The target was the transcriptional repressor NrdR.

Target sequence: MKCPFCGESETKVIDSRESDEQTRRRRECEKCSKRFTTYEKVENVNIIVLKKDGKKETFDIEKIRKGIEKAAEKRLEKEKIDSIVEVIEQKLRSMETNEIDSKKIGEEVMNQLKKVDKVSYIRFASVYREFTDVDEFKLEVEKLLKKNKGEGK

Starting minibinder sequence: GDEFFERDIKILIALFKVAKKLLKTTKDKGIFDRFVEKIEDPEIKEAIKLGIELIKNGYDEELMKKFRKLAFDKADDIMVVVIELLEIINKAN

The two are predicted to dock like this:
């Protein structure tokens, strides 16, 4: 680790502490003897959203949260919405790719919502997909129904 | 108009279209009438009947006016009941 004061590459760890989500390390520069603290945590990789029209935008978890809040208005408590958002972000960030189709993001949100509230699921589907075609919306409703049976064995 | 209400109307129409499709293919031809008979709230019961009638008869301005009036105050409850209907028909198939 390069010293932030003098640029020396020879620094030593003098103390390490584990916390819930990160490792905190106290370091001392071998050249200038100044001390500094570093943190090791899982990198938050920027996710790029591939829109239907071919445009790209940076993933914004708060945009997803707002969509869920609208769909679940007066149906789900804030704590439940927070939990759903957390699961979705973790799943998207665990993928091998940093470029994700906006359709896949919407499908993940709908998968989580159908586990907890079918009305919120359907309301989200109608808003997030911007359905101009009733047949596409019917397909989402049929997916909700088929989850309980859904196998070709 | 009210964007949320119009969204809910579109959702309800789509739910009723799926219900009509499932009712046509089910072998249990009495399933709809038995389901509707168990609905306790008379406004919700009427809304379910109107919803199916709207889809069977195409656009009818007077039926749509009645349905929208019922849905204005009870869209959320009607959605719950239509989803329950869909689940029961789907299970029977």
């Amino acid at each position: 680790m390069k010293c932030p004061f003098c640029g020396e590459s020879e620094t030593k760890v003098i103390d390490s502490r584990e916390s819930d989500e990160q490792t905190r390390r106290r370091r001392e520069c071998e050249k200038c003897s100044k001390r500094f603290t570093t943190y090791e945590k899982v990198e938050n990789v920027n996710i790029i959203v591939l829109k239907k029209d071919g445009k790209k935008e940076t993933f914004d978890i708060e945009k997803i949260r707002k969509g869920i809040e609208k769909a679940a208005e007066k149906r789900l408590e804030k704590e439940k919405i927070d939990s759903i958002v957390e699961v979705i972000e973790q799943k998207l960030r665990s993928m091998e790719t940093n470029e994700i189709d906006s359709k896949k993001i919407g499908e993940e949100v709908m998968n989580q919502l159908k586990k907890v509230d079918k009305v919120s699921y359907i309301r989200f589907a109608s808003v997030y997909r911007e359905f101009t075609d009733v047949d596409e919306f019917k397909l989402e409703v049929e997916k909700l129904l088929k989850k309980n049976k859904g196998e070709g064995k | 108009g009210d964007e949320f209400f119009e969204r809910d109307i579109k959702i309800l129409i789509a739910l009723f279209k799926v219900a009509k499709k499932l009712l046509k293919t089910t072998k249990d031809k009495g399933i709809f009438d038995r389901f509707v008979e168990k609905i306790e709230d008379p406004e919700i019961k009427e809304a379910i009947k109107l919803g199916i009638e709207l889809i069977k008869n195409g656009y009818d301005e007077e039926l749509m006016k009645k349905f929208r009036k019922l849905a204005f105050d009870k869209a959320d409850d009607i959605m719950v009941v239509v989803i329950e209907l869909l689940e029961i028909i789907n299970k029977a198939n």

Every structure and every effect on binding described here was computed, not measured.

The first step combined Ala14→Trp and Ile55→Gly, which, according to the prediction, made the binder better at holding the target. Ala14, on the binder's first helix, had touched only the target's Phe137, whereas tryptophan also reached Phe131, Thr132, Asp133 and Val134. Position 55, on the third helix, made no lasting contact with either residue. Wider coverage of a partly hydrophobic patch was the likelier explanation, although neither substitution was tested alone. This design became the template, the running best on which later steps were built.

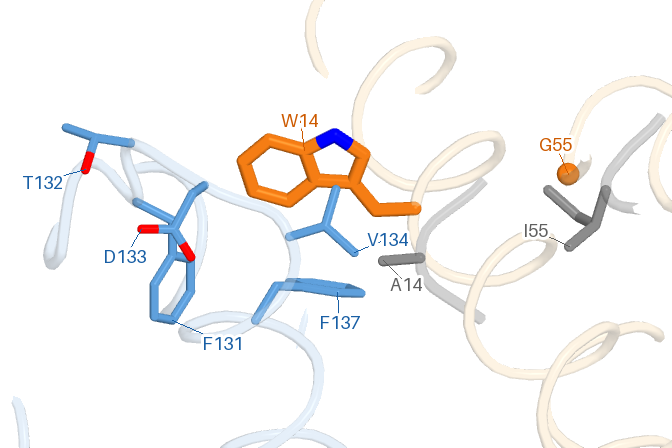
Ala14→Trp and Ile55→Gly, with the target's Phe131 to Val134 and Phe137; old side chains are gray, new ones orange and target residues blue. Here and below, any dashes link polar atoms that lie close in one sampled model; the text counts only contacts that most of the models share.

Asp76→Tyr, on the binder's fifth helix, seemed to diminish predicted affinity greatly. The aspartate had formed salt bridges with the target's Arg75 and Arg123, and the uncharged tyrosine lay instead against its Lys70 and Val127. The binder shifted, losing its Phe4 packing and the hydrogen bond from its Arg7 to the backbone of the target's Lys70. This basic site apparently suited a small acid much better than a bulky ring. The template was kept.

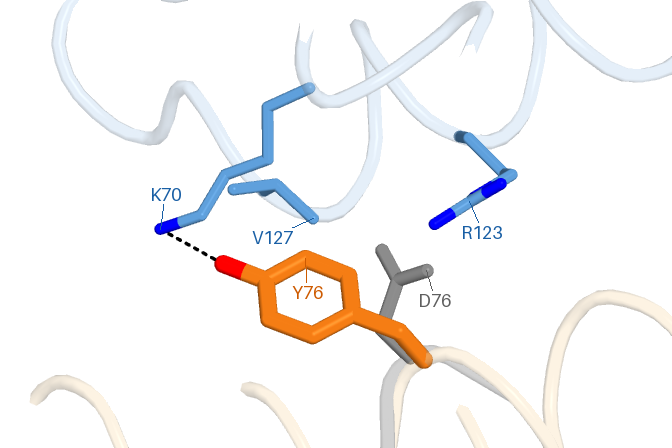
Asp76→Tyr, with the old binder laid onto the new pose and the target's Lys70, Arg123 and Val127.

Met79→Ile and Asn90→Leu were tried together, and modelled binding held roughly steady. Both lay on the fifth helix. Isoleucine touched the target's Val119, as methionine had, while leucine gave up a hydrogen bond to the backbone of the target's Leu145 and rested against Glu142 and Leu145. New packing may have offset the lost bond. Neither substitution was retained.

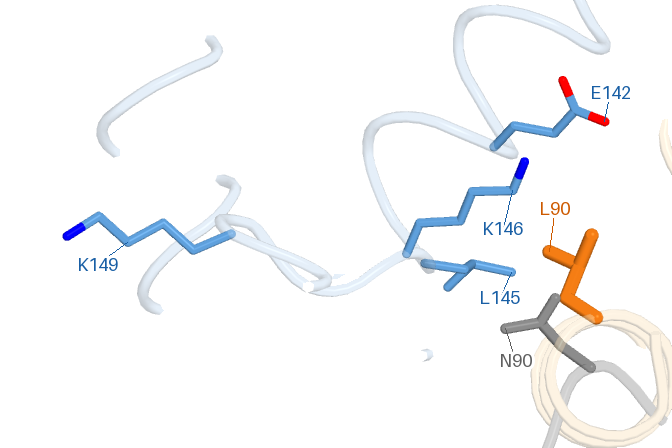
Asn90→Leu, with the target's Glu142, Leu145, Lys146 and Lys149.

Met79→Ile on its own was about neutral as far as predicted binding went. Either hydrophobic side chain could evidently cover the target's Val119. The binder's Ile11 gained contact with the target's Ile122, and its Asp76 lost the salt bridge to Arg123, but these and other rearrangements had little net effect. Methionine stayed.

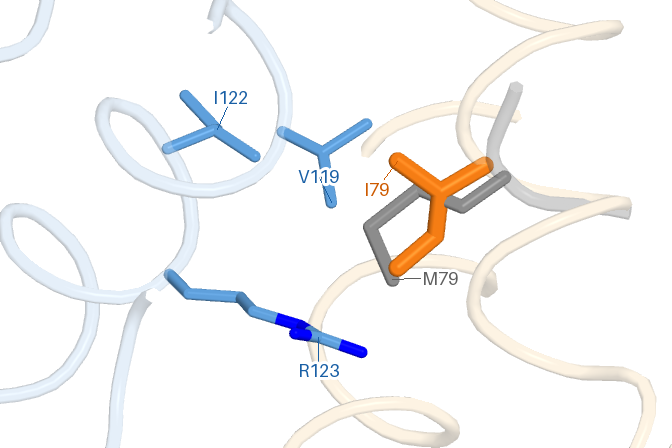
Met79→Ile, with the target's Val119, Ile122 and Arg123.

The next step paired Asp76→Tyr with Glu87→Thr, and the prediction made the binder far worse at holding the target. Tyrosine again traded the salt bridges to the target's Arg75 and Arg123 for contact with Lys70 and Val127, and the binder adopted a different pose. Glu87, further along the same helix, had paired with the target's Lys118 and leaned on Leu145; threonine only grazed the surface. Since the tyrosine alone had already caused a large loss, the threonine's share was unclear. Both were discarded.

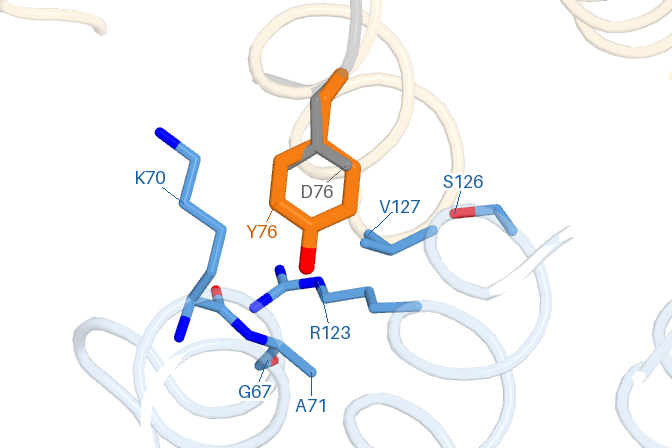
Asp76→Tyr, with the old binder laid onto the new pose and target residues including Lys70, Arg123 and Val127.

Asn90→Tyr with Asn93→Gln appeared to enhance affinity in the model. Tyrosine gave up the asparagine's hydrogen bond to the target's Leu145 backbone but lay against both Glu142 and Leu145. Glutamine, at the binder's C-terminus, merely brushed the target's Lys149. A ring covering leucine and the aliphatic part of glutamate offered a plausible explanation, though the substitutions were not separated. The pair entered the template.

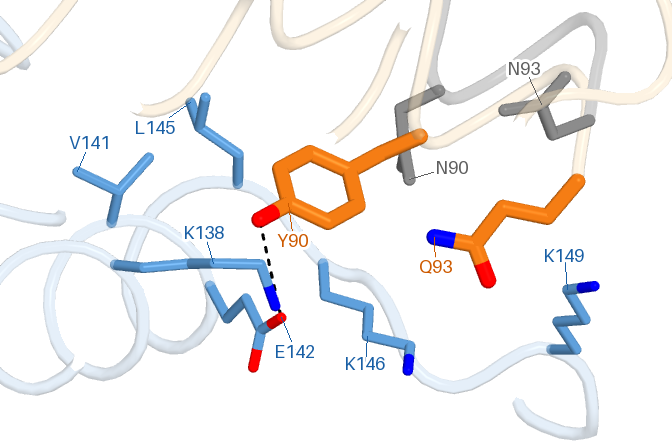
Asn90→Tyr and Asn93→Gln, with target residues including Glu142, Leu145, Lys146 and Lys149.

When Val80→Glu was tried, computed binding rose. The valine, on the fifth helix, had scarcely reached the target's Arg75 and Val119, whereas the longer, negatively charged glutamate formed a salt bridge with Arg75. The binder's Asp73 and Asp76 also engaged the target's Lys74, although Asp76 lost its bridge to Arg123. A polar partner for this basic target loop probably accounted for the gain, and Glu80 was carried forward.

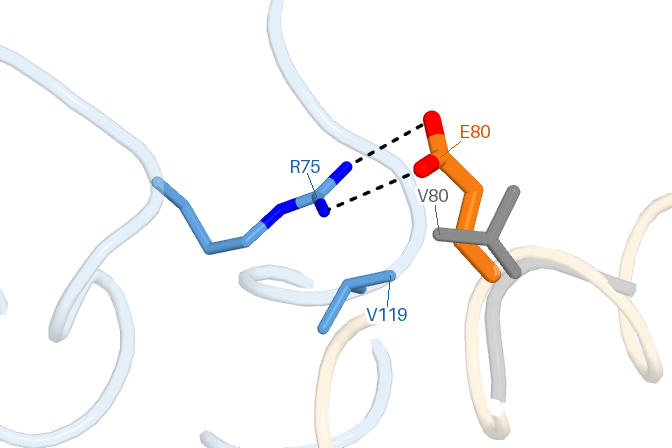
Val80→Glu, with the target's Arg75 and Val119.

Glu80→Leu together with Tyr90→His proved detrimental to predicted binding. Leucine could not pair with the target's Arg75 and settled against Val119. Tyr90 had by now spanned the target's Glu142, Leu145 and Lys146, of which the smaller histidine kept only Leu145. The binder's Arg7 also lost its hydrogen bond to the target's Lys70. Either substitution could have been responsible, and the template was unchanged.

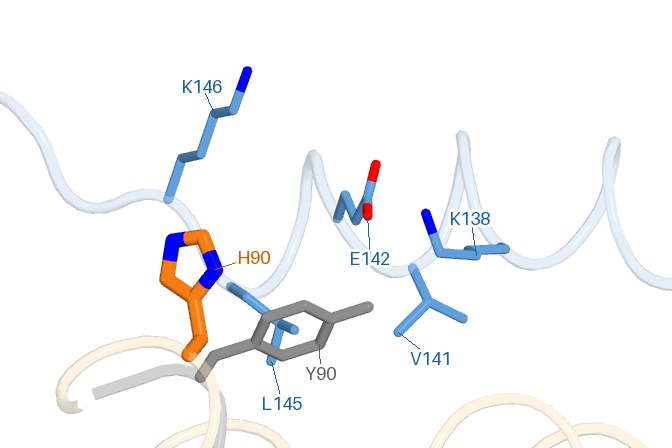
Tyr90→His, with target residues including Glu142, Leu145 and Lys146.

Leu15→Val, according to the prediction, left the binder worse at holding the target. Both residues touched the target's Phe137 from the first helix, so the local contacts did not explain the result. The shorter side chain may have altered how the binder sat, since its distant Asp73 and Asp76 both let go of the target's Lys74. Leucine was retained.

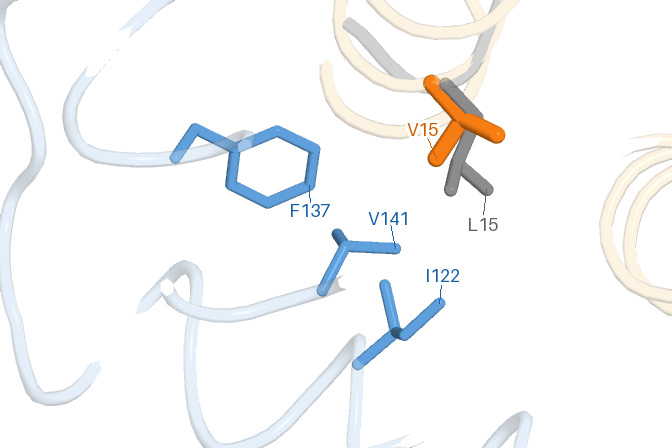
Leu15→Val, with the target's Ile122, Phe137 and Val141.

The binder substitutions Lys74→Tyr and Leu86→Ile seemed to lower computed affinity. Position 74, in a binder loop, had no persistent target contact before or after, and isoleucine on the fifth helix skimmed the target's Val141 and Leu145 just as leucine had. Neither site revealed a cause, although the binder's Asp73 and Asp76 again parted from the target's Lys74. The pair was dropped.

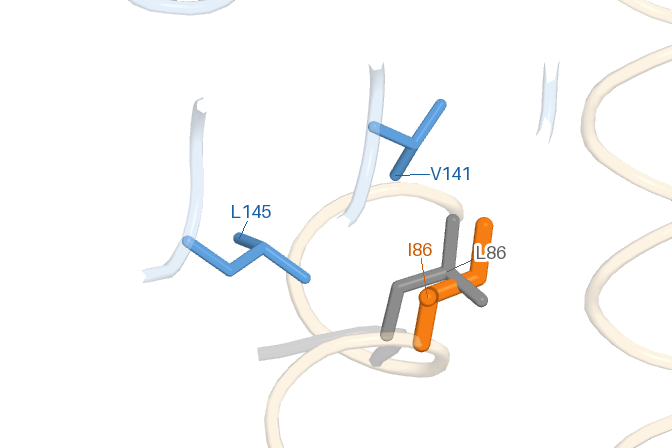
Leu86→Ile, with the target's Val141 and Leu145.

With Phe4→Asn and Glu80→Gln introduced together, binding stayed about level in the model. Phe4, early in the first helix, had rested on the target's Lys70 and Glu73, and asparagine hydrogen-bonded to Glu73 instead. Glutamine replaced the salt bridge to the target's Arg75 with a hydrogen bond and also touched Val119. A neutral polar partner for Arg75 might therefore have sufficed, unless the two effects cancelled. The template stood.

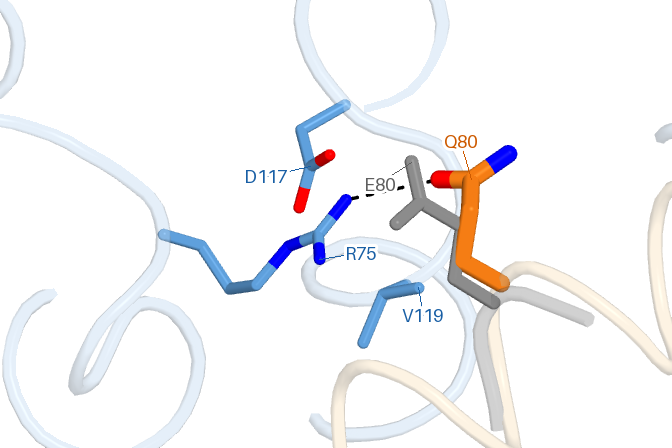
Glu80→Gln, with the target's Arg75, Asp117 and Val119.

Met79→Trp was unfavorable in terms of predicted binding. Tryptophan kept the contacts that methionine now made with the target's Val119 and Arg123, and added Ile122. The binder's Arg7, however, lost both its packing on Arg123 and its hydrogen bond to Lys70. As isoleucine had been tolerated here, the large rigid ring was probably too bulky to leave neighboring contacts undisturbed. It was not adopted.

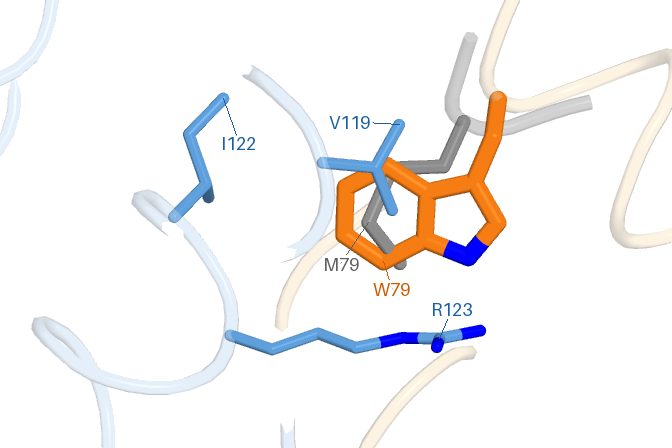
Met79→Trp, with the target's Val119, Ile122 and Arg123.

Trp14→Met and Leu15→Phe were predicted to make the binder worse at holding the target. Methionine kept the target's Val134 and Phe137 and exchanged Asp133 for Phe131 and Thr132, while phenylalanine reached beyond Phe137 to Ile122 and Val141. This wider reach did not account for the decline, though the binder's contacts with the target's Lys74 disappeared once more. The loss could not be assigned to either substitution, and neither was kept.

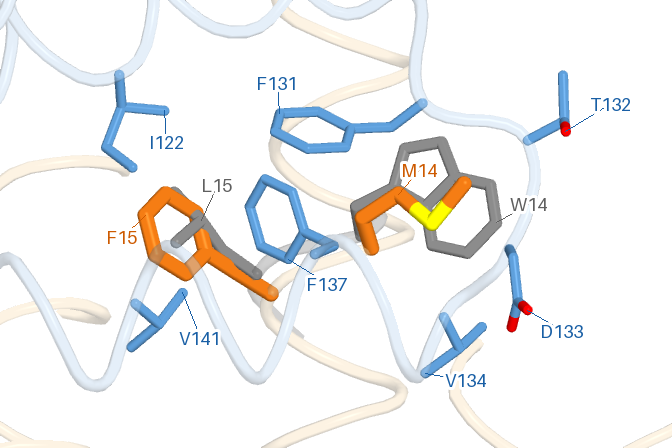
Trp14→Met and Leu15→Phe, with target residues including Ile122, Val134, Phe137 and Val141.

Val18→Arg with Tyr90→Leu appeared to reduce modelled affinity sharply. Val18, on the first helix, had nestled against the target's Phe137 and Lys138; arginine abandoned both for a salt bridge with Glu142. Leucine at position 90 touched only the target's Leu145, and the binder shifted. Leucine had been tolerated in place of asparagine earlier, so the long, charged arginine was the stronger suspect, though it was never isolated. The template was left as it was.

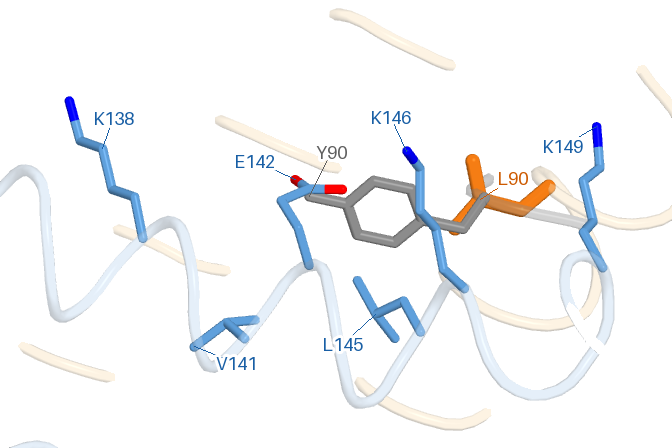
Tyr90→Leu, with target residues including Glu142, Leu145 and Lys146.

Tyr90→Trp was tried next, and computed binding dropped. Tryptophan covered the same target residues as tyrosine, namely Glu142, Leu145 and Lys146, while the binder's Asp76 lost contact with the target's Lys74. The larger ring gained no new partner and may have fitted less well, but the contacts gave no clear reason. Tyrosine remained.

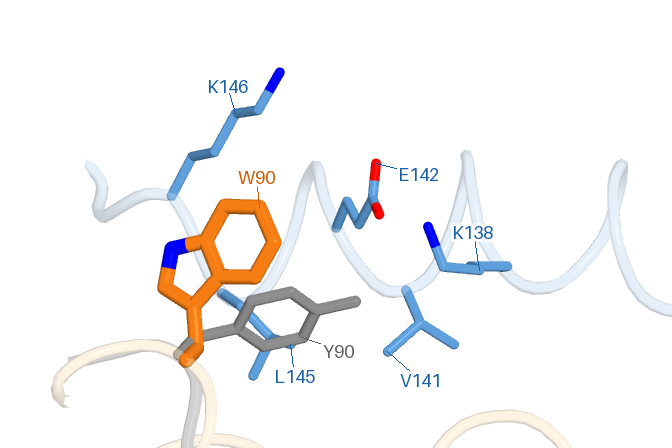
Tyr90→Trp, with the target's Lys138, Val141, Glu142, Leu145 and Lys146.

For predicted binding, Tyr90→Ile was essentially neutral. Isoleucine also lay across the target's Glu142, Leu145 and Lys146, suggesting that a well-fitted nonpolar surface mattered more here than aromaticity or a hydroxyl group. It offered no advantage, so the template kept its tyrosine.

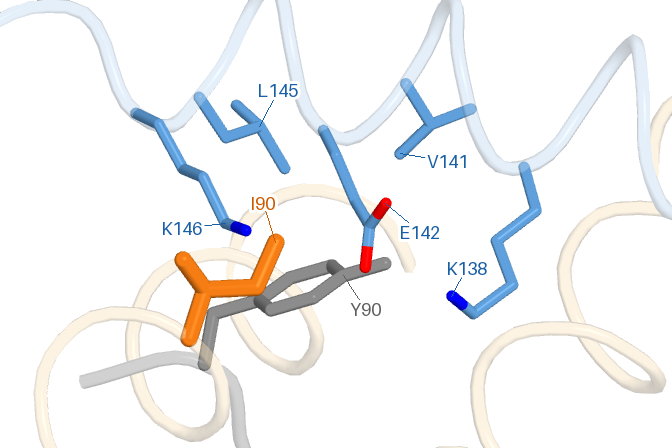
Tyr90→Ile, with the target's Lys138, Val141, Glu142, Leu145 and Lys146.

The best design overall therefore carried Ala14→Trp, Ile55→Gly, Val80→Glu, Asn90→Tyr and Asn93→Gln. It was predicted to bind far better than the starting design, through a confidently modelled interface.

Final sequence: GDEFFERDIKILIWLFKVAKKLLKTTKDKGIFDRFVEKIEDPEIKEAIKLGIELGKNGYDEELMKKFRKLAFDKADDIMEVVIELLEIIYKAQ

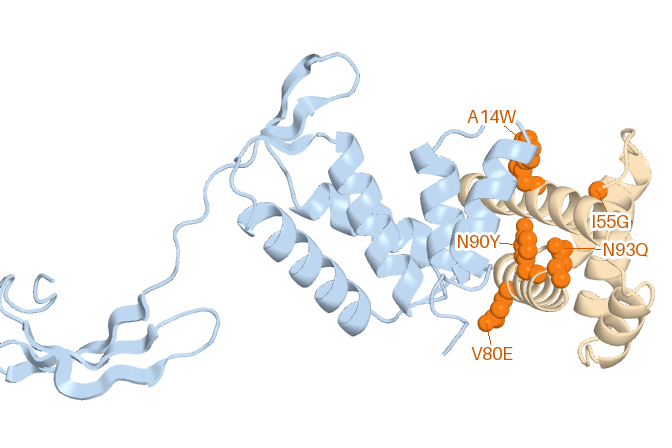
The final complex, with the target pale blue, the binder pale orange and the side chains that differ from the start shown as orange spheres.

The predictions favored a binder that met this target with two helices, combining acidic side chains with well-fitted hydrophobic ones. The target's basic residues were matched by the binder's Asp8 (with Arg123), Asp73 (with Lys74), Asp76 and Glu80 (with Arg75), and Glu87 (with Lys118). The evidence was strongest for keeping aspartate at position 76 and placing a long polar residue at 80, where glutamate helped and glutamine was tolerated alongside another substitution. The binder's Arg7 added a hydrogen bond to the target's Lys70 backbone that several poorer designs lacked.

Around the target's Val134 and Phe137, the favored binder residues were tryptophan at 14, leucine at 15 and valine at 18. A medium-sized hydrophobic residue, methionine or isoleucine, suited position 79 over the target's Val119, and tyrosine or isoleucine suited position 90 over Leu145. The binder's Ile11 and Ile83 also contributed packing but were never varied. The predictions argued against tyrosine at 76, valine at 15, tryptophan at 79 or 90 and, less certainly, arginine at 18. Reaching more target residues was not enough by itself: the favored side chains filled their own sites while leaving the binder's hold on the target's Lys70, Lys74 and Arg75 intact.